The target is an antibiotic biosynthesis monooxygenase from Acidimicrobiia, possibly represented here by a single domain. Its binding site spans helices and strands, and combines aromatic and aliphatic side chains with several polar and charged ones. The binder is a nanobody. Every structure and outcome described here is computed, and none rests on a binding measurement.

Target sequence: MLIVAGSLVAEPGGREPFLNAVQPMVAATLEESGCHEYAFTPDPNDDNRVLLYELWDDQTALDGHFASAHMADWQETRKGLAVTSASIKKYIISSVEDLG

Starting nanobody: EVQLVESGGGVVQPGGSLRLSCAASGFTFSSYAMSWVRQAPGKGPEWVSWIIFHLGLEFYADSVKGRFTISRDNSKNTLYLQMNSLRPEDTALYYCARDLNGNGRREFDYSSQGTLVTVSS

Co-folded model of the target and the binder:
Amino acid sequence: MLIVAGSLVAEPGGREPFLNAVQPMVAATLEESGCHEYAFTPDPNDDNRVLLYELWDDQTALDGHFASAHMADWQETRKGLAVTSASIKKYIISSVEDLG
Amino acid sequence: EVQLVESGGGVVQPGGSLRLSCAASGFTFSSYAMSWVRQAPGKGPEWVSWIIFHLGLEFYADSVKGRFTISRDNSKNTLYLQMNSLRPEDTALYYCARDLNGNGRREFDYSSQGTLVTVSS
Repeated sequence: MLIVAGSLVAEPGGREPFLNAVQPMVAATLEESGCHEYAFTPDPNDDNRVLLYELWDDQTALDGHFASAHMADWQETRKGLAVTSASIKKYIISSVEDLG
Repeated sequence: EVQLVESGGGVVQPGGSLRLSCAASGFTFSSYAMSWVRQAPGKGPEWVSWIIFHLGLEFYADSVKGRFTISRDNSKNTLYLQMNSLRPEDTALYYCARDLNGNGRREFDYSSQGTLVTVSS
């Protein structure tokens, strides 16, 4: 199990265009068999910040995502978006406990 | 073991171009953010460009934006920096680094030795 999580920062006024533009990729990614979670969420405490959360079966699933047609489409779409920074990490999960 | 080996530095006149390469081995290249860092004589390091593979996002310091282009070829495990319209102030030791995601600060755990880029007439 892999978690990919972090944040991105857009220029002022850029968050809504980013969130709108990413939705086709989100929808397609959630259809991938190895993807369990894939979410971009506005940070309620920072108007320019987007929170990212993804849950994947393994590296093979994540590699397939990177090679997908919807990721290629995203590469063209992102060129028009004003993202100024990002901090994204991959967490390799050794164990999982169900808390609810 | 993690290895990063850069090439492509040299001497060029102002307005000229150079392309730096950084060959990576010993890790899953597509899983890490990668950076180009430069250090001019007697100065601290400057992160000039970095790429986050995950979303394909590319970032540039204001000092190089519009002149430098970062790219990568995952089939060759190679990171590139295309440097155009070079200026004397771009003179520095350039090295590539495997970037760590920090909370608002750029960090790295491995870097290449560096290649000297000299821009002078």

Residues are numbered sequentially along each chain, without an antibody numbering scheme. All mutations are in the binder, and each step is compared with the baseline, the best design up to that point.

The first step combines S31->T in CDR1 with L55->I in CDR2. S31 hydrogen-bonds to target Q59 and K90, while L55 rests against target F40 and makes a backbone hydrogen bond to W74. Predicted affinity falls. No reliable binding geometry emerges, and the two effects cannot be separated.

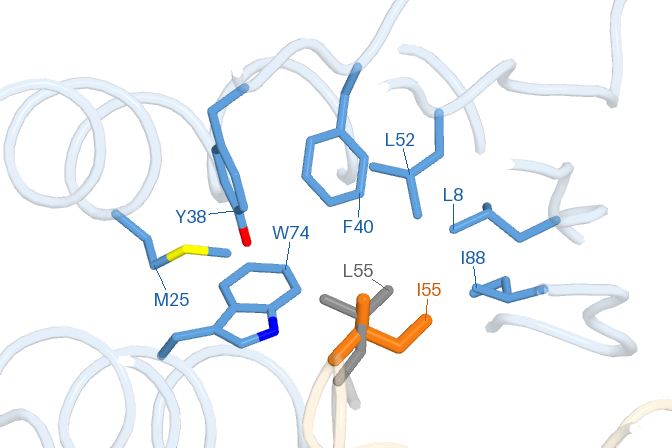
L55->I, with the old side chain gray, the new one orange, and target residues including F40, W74 and I88 blue. In every panel, a dashed line is a polar contact in that particular model; a bond that most other predictions lack is treated as absent in the text.

The second step pairs L55->I, at the same contact with target F40 and W74, with G102->D, at a CDR3 position lacking a steady partner. The pair is predicted to destabilize the complex, and the pose is uncertain. Suspicion falls on the shared isoleucine, whose branch near the backbone may fit poorly, although it is never tested alone.

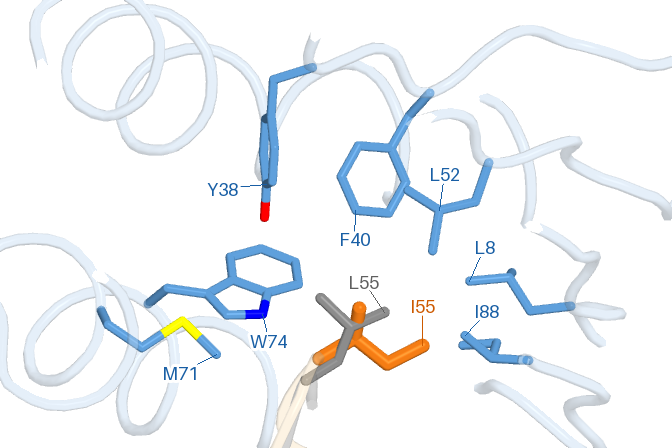
L55->I among target residues including F40, M71 and W74.

Next come S31->Q and H54->N. S31 bonds to target Q59 and K90; H54 lies against target V4 and F66 and hydrogen-bonds to target E54. The combination is predicted to be damaging and cannot be placed with confidence. Asparagine may be a poor substitute for a ring that both packs and bonds, but the glutamine could also be responsible.

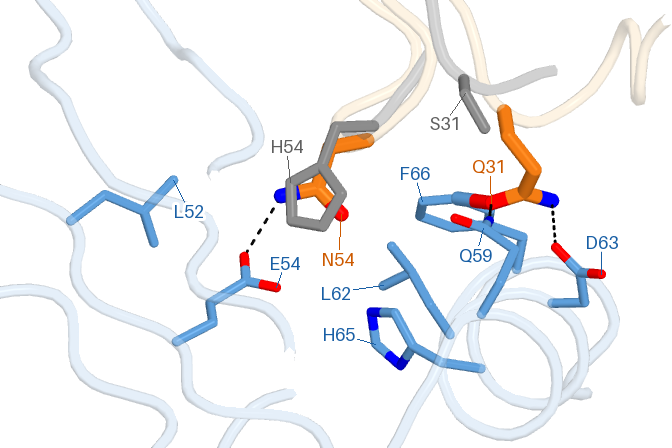
H54->N and S31->Q, with target residues including E54, Q59 and F66.

L57->F and E58->D alter a leucine that grazes target R78, V83 and A86, and a glutamate that lies along R78 in a salt bridge. Predicted affinity is essentially unchanged, and the baseline stays. F57 reaches target L8, F18, W74, R78 and V83, and binder N103 meets target S87, but D58 has no lasting contact. Added packing may offset the lost charge pair.

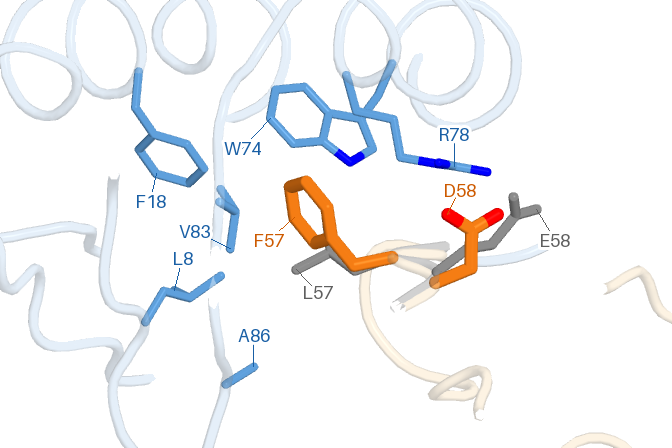
L57->F and E58->D, with target residues including F18, W74 and R78.

In the fifth step, F53->T replaces a ring resting on target F66, and G102->I enlarges a residue with no regular contact. The pair is predicted to be tolerated, without gain, and is not kept. Neither new side chain engages the target steadily, while binder N101 gains a hydrogen bond to the backbone of target A86. The aromatic contact therefore seems dispensable or compensated.

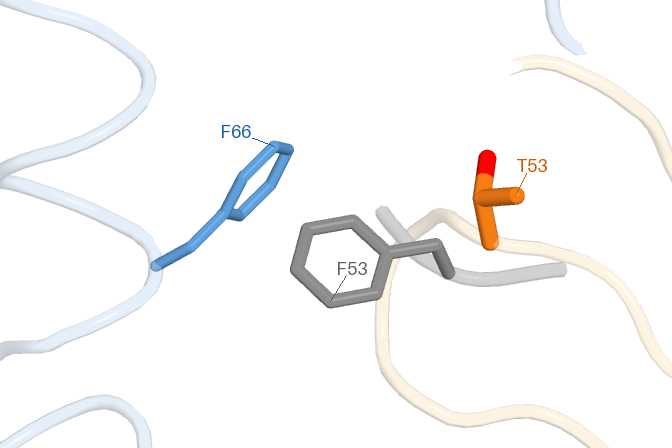
F53->T beside target F66.

L55->M changes only the leucine that meets target F40 and W74. Predicted affinity drops, with no dependable pose. Methionine is also hydrophobic but is longer and more flexible, which suggests that shape matters here.

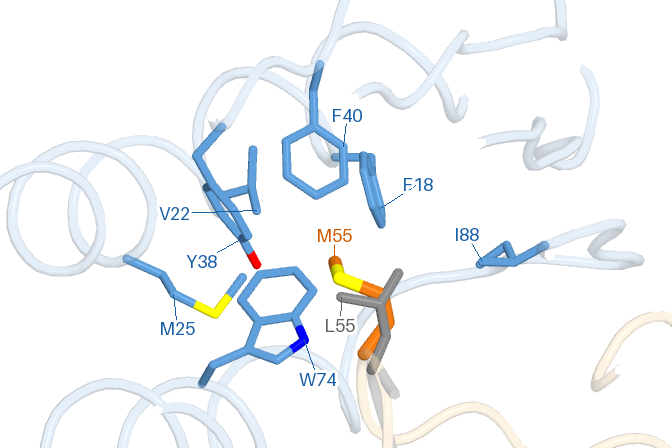
L55->M among target residues including M25, F40 and W74.

S30->M and N101->Y affect peripheral residues: S30 brushes target D63 and F66, and N101 brushes target S87 and K89. Together they are predicted to destabilize the complex. Either larger side chain might crowd the interface, but the model is too uncertain to show this.

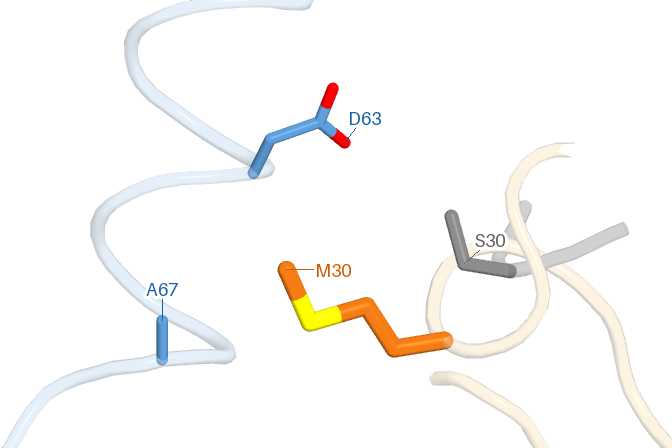
S30->M near target D63 and A67.

The eighth step introduces G56->A and F59->T. G56 makes a backbone hydrogen bond to target R78, and F59 lies along the target strand from V83 to A86. Predicted affinity rises, and both mutations enter the baseline. A56 keeps the bond and adds contact with target Q75; T59 touches only target T84, while binder W50 now meets target A86. The added methyl group, the repacking along the strand, or both may explain the gain.

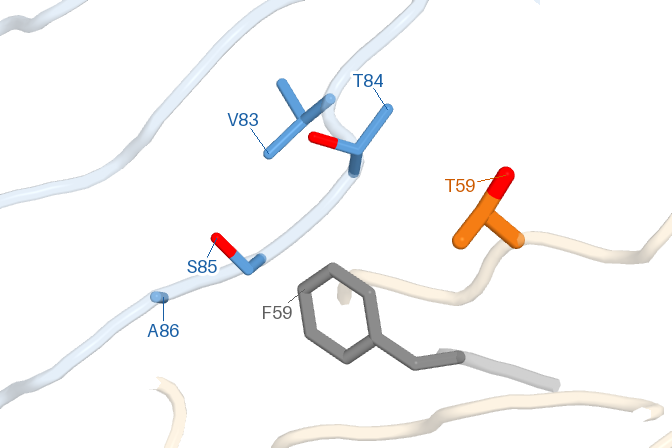
F59->T beside target V83, T84, S85 and A86.

L57->V shortens a side chain that now sits against target R78 and V83. It is predicted to be severely damaging, and no credible pose results. Valine probably lacks the reach of leucine, or of the phenylalanine tolerated earlier alongside E58->D.

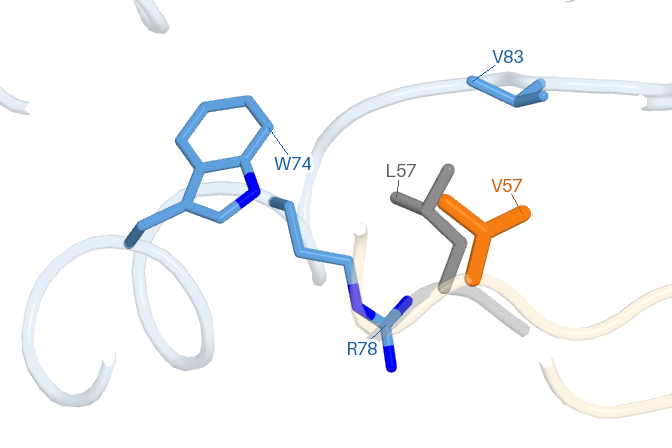
L57->V with target W74, R78 and V83.

G102->A adds a methyl group to the CDR3 glycine, which still has no stable partner. The mutation is predicted to be advantageous and is carried forward. A102 only skims target A86, so contacts explain little; alanine may instead restrict the loop's flexibility.

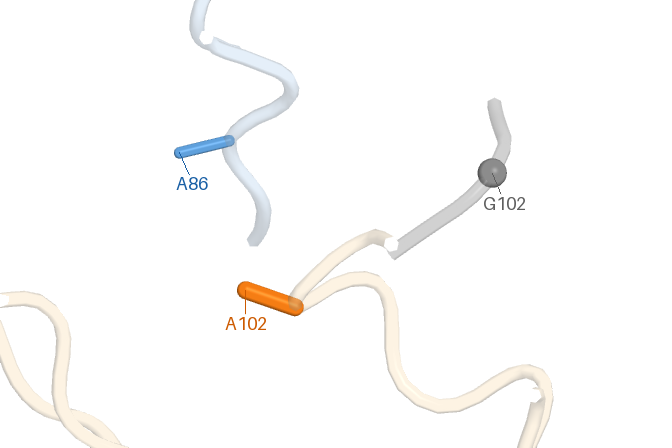
G102->A near target A86, with the old binder laid onto the new pose.

L55->F puts a ring in place of the leucine, which now contacts target I88 as well as F40 and retains its backbone bond to W74. Predicted affinity falls sharply. The binding geometry is unresolved, but phenylalanine is plausibly too bulky for this space.

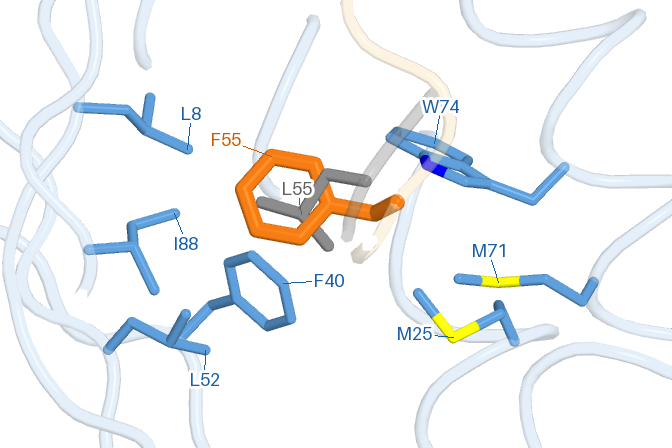
L55->F among target residues including F40, W74 and I88.

The twelfth step joins F53->H, at the contact with target F66, to N101->Y, at a residue lightly touching target A86, S87 and K89. The pair is predicted to destabilize the complex greatly, leaving no trustworthy pose. Tyrosine 101 has now appeared in two unfavorable pairs and is a reasonable suspect, though histidine 53 may contribute.

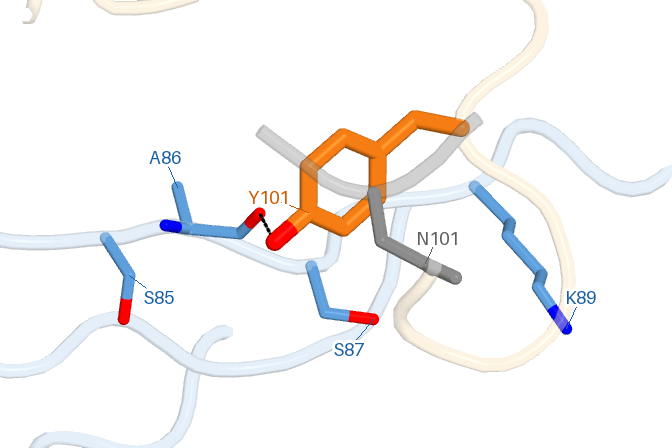
N101->Y with target S85, A86, S87 and K89.

E58->Q removes the charge from the salt bridge with target R78. Predicted affinity falls. Q58 still lies against R78, and contact with target I88 passes from binder L55 to H54. A neutral amide of similar size apparently cannot replace the electrostatic attraction.

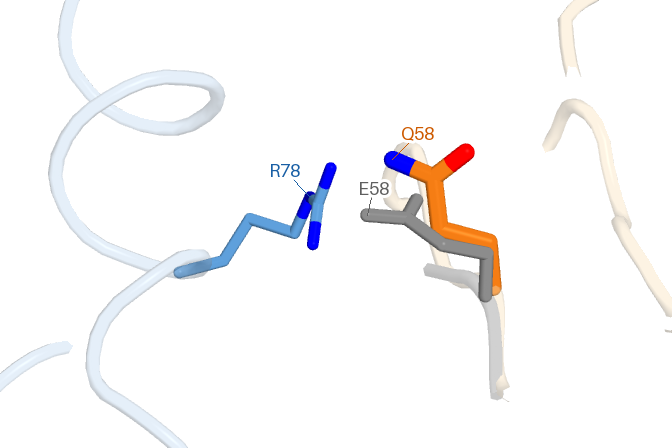
E58->Q beside target R78.

I52->Q and L55->D make two hydrophobic residues polar. I52 has marginal contact with target A86 and I88, while L55 engages target F40, I88 and W74. The combination is predicted to be highly damaging, with no well-defined pose. Burying a carboxylate among nonpolar side chains is a likely cost, although the share due to Q52 is unknown.

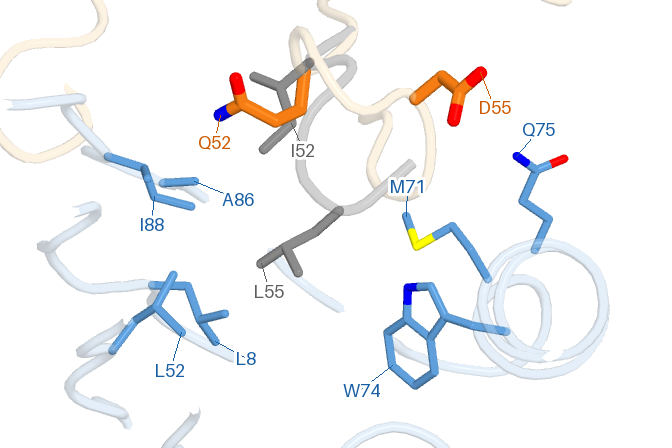
L55->D and I52->Q laid onto the earlier design's pose, with target residues including W74, A86 and I88.

E58->D, now alone, shortens the acidic partner of target R78. It is predicted to destabilize the complex. The salt bridge survives, but target I88 again passes from binder L55 to H54, which loses its packing against target E54; binder N101 gains a bond to the backbone of target A86. The shorter side chain may pull CDR2 out of position, a cost that F57 could have masked in the fourth step.

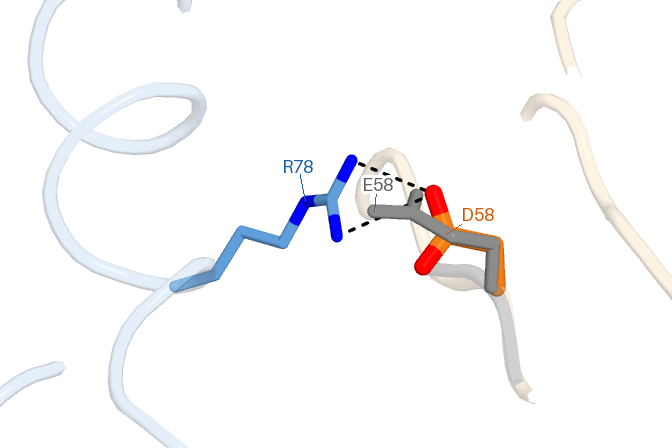
E58->D beside target R78.

S31->D places an acid where serine now makes only glancing contact with target K90. The mutation is predicted to stabilize the complex and joins the baseline. D31 forms a salt bridge with K90, and this charge pairing is the likely source of the gain.

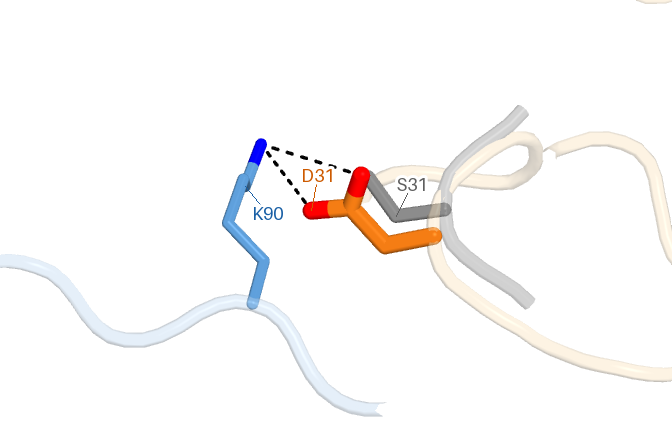
S31->D beside target K90.

The best design overall carries S31->D, G56->A, F59->T and G102->A. Its predicted affinity is far above that of the starting nanobody, and its interface is modelled with moderate confidence.

Final nanobody: EVQLVESGGGVVQPGGSLRLSCAASGFTFSDYAMSWVRQAPGKGPEWVSWIIFHLALETYADSVKGRFTISRDNSKNTLYLQMNSLRPEDTALYYCARDLNANGRREFDYSSQGTLVTVSS

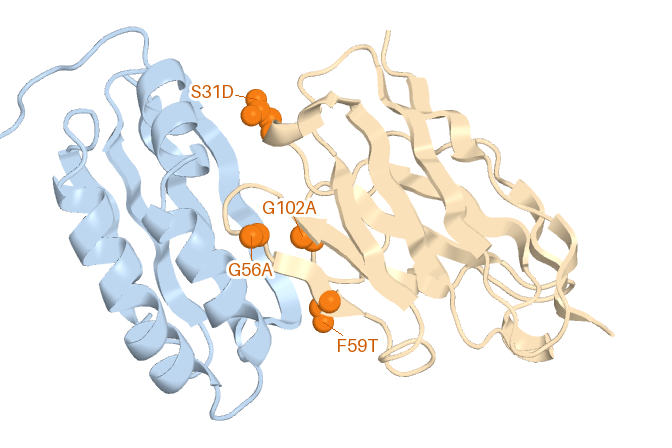
The final complex, with the target pale blue, the binder pale orange, and side chains that differ from the start as orange spheres.

The predictions favor a binder built around a closely fitted CDR2. Leucine is preferred at position 55, against target F40 and I88, and position 57 appears to need a hydrophobic side chain long enough to reach target R78 and V83. Binder H54 combines packing against target V4 and F66 with a hydrogen bond to target E54, whereas the contact from binder F53 seems less essential. Alanine 56 and threonine 59 are favored as a pair, with binder W50 covering target T84 to A86, and alanine is preferred to glycine at 102. Acidic residues complete the interface: aspartate 31 facing target K90, and glutamate 58 facing target R78. The predictions argue against reshaping position 55, shortening 57, and shortening or neutralizing 58, and, less certainly, against asparagine at 54 or tyrosine at 101.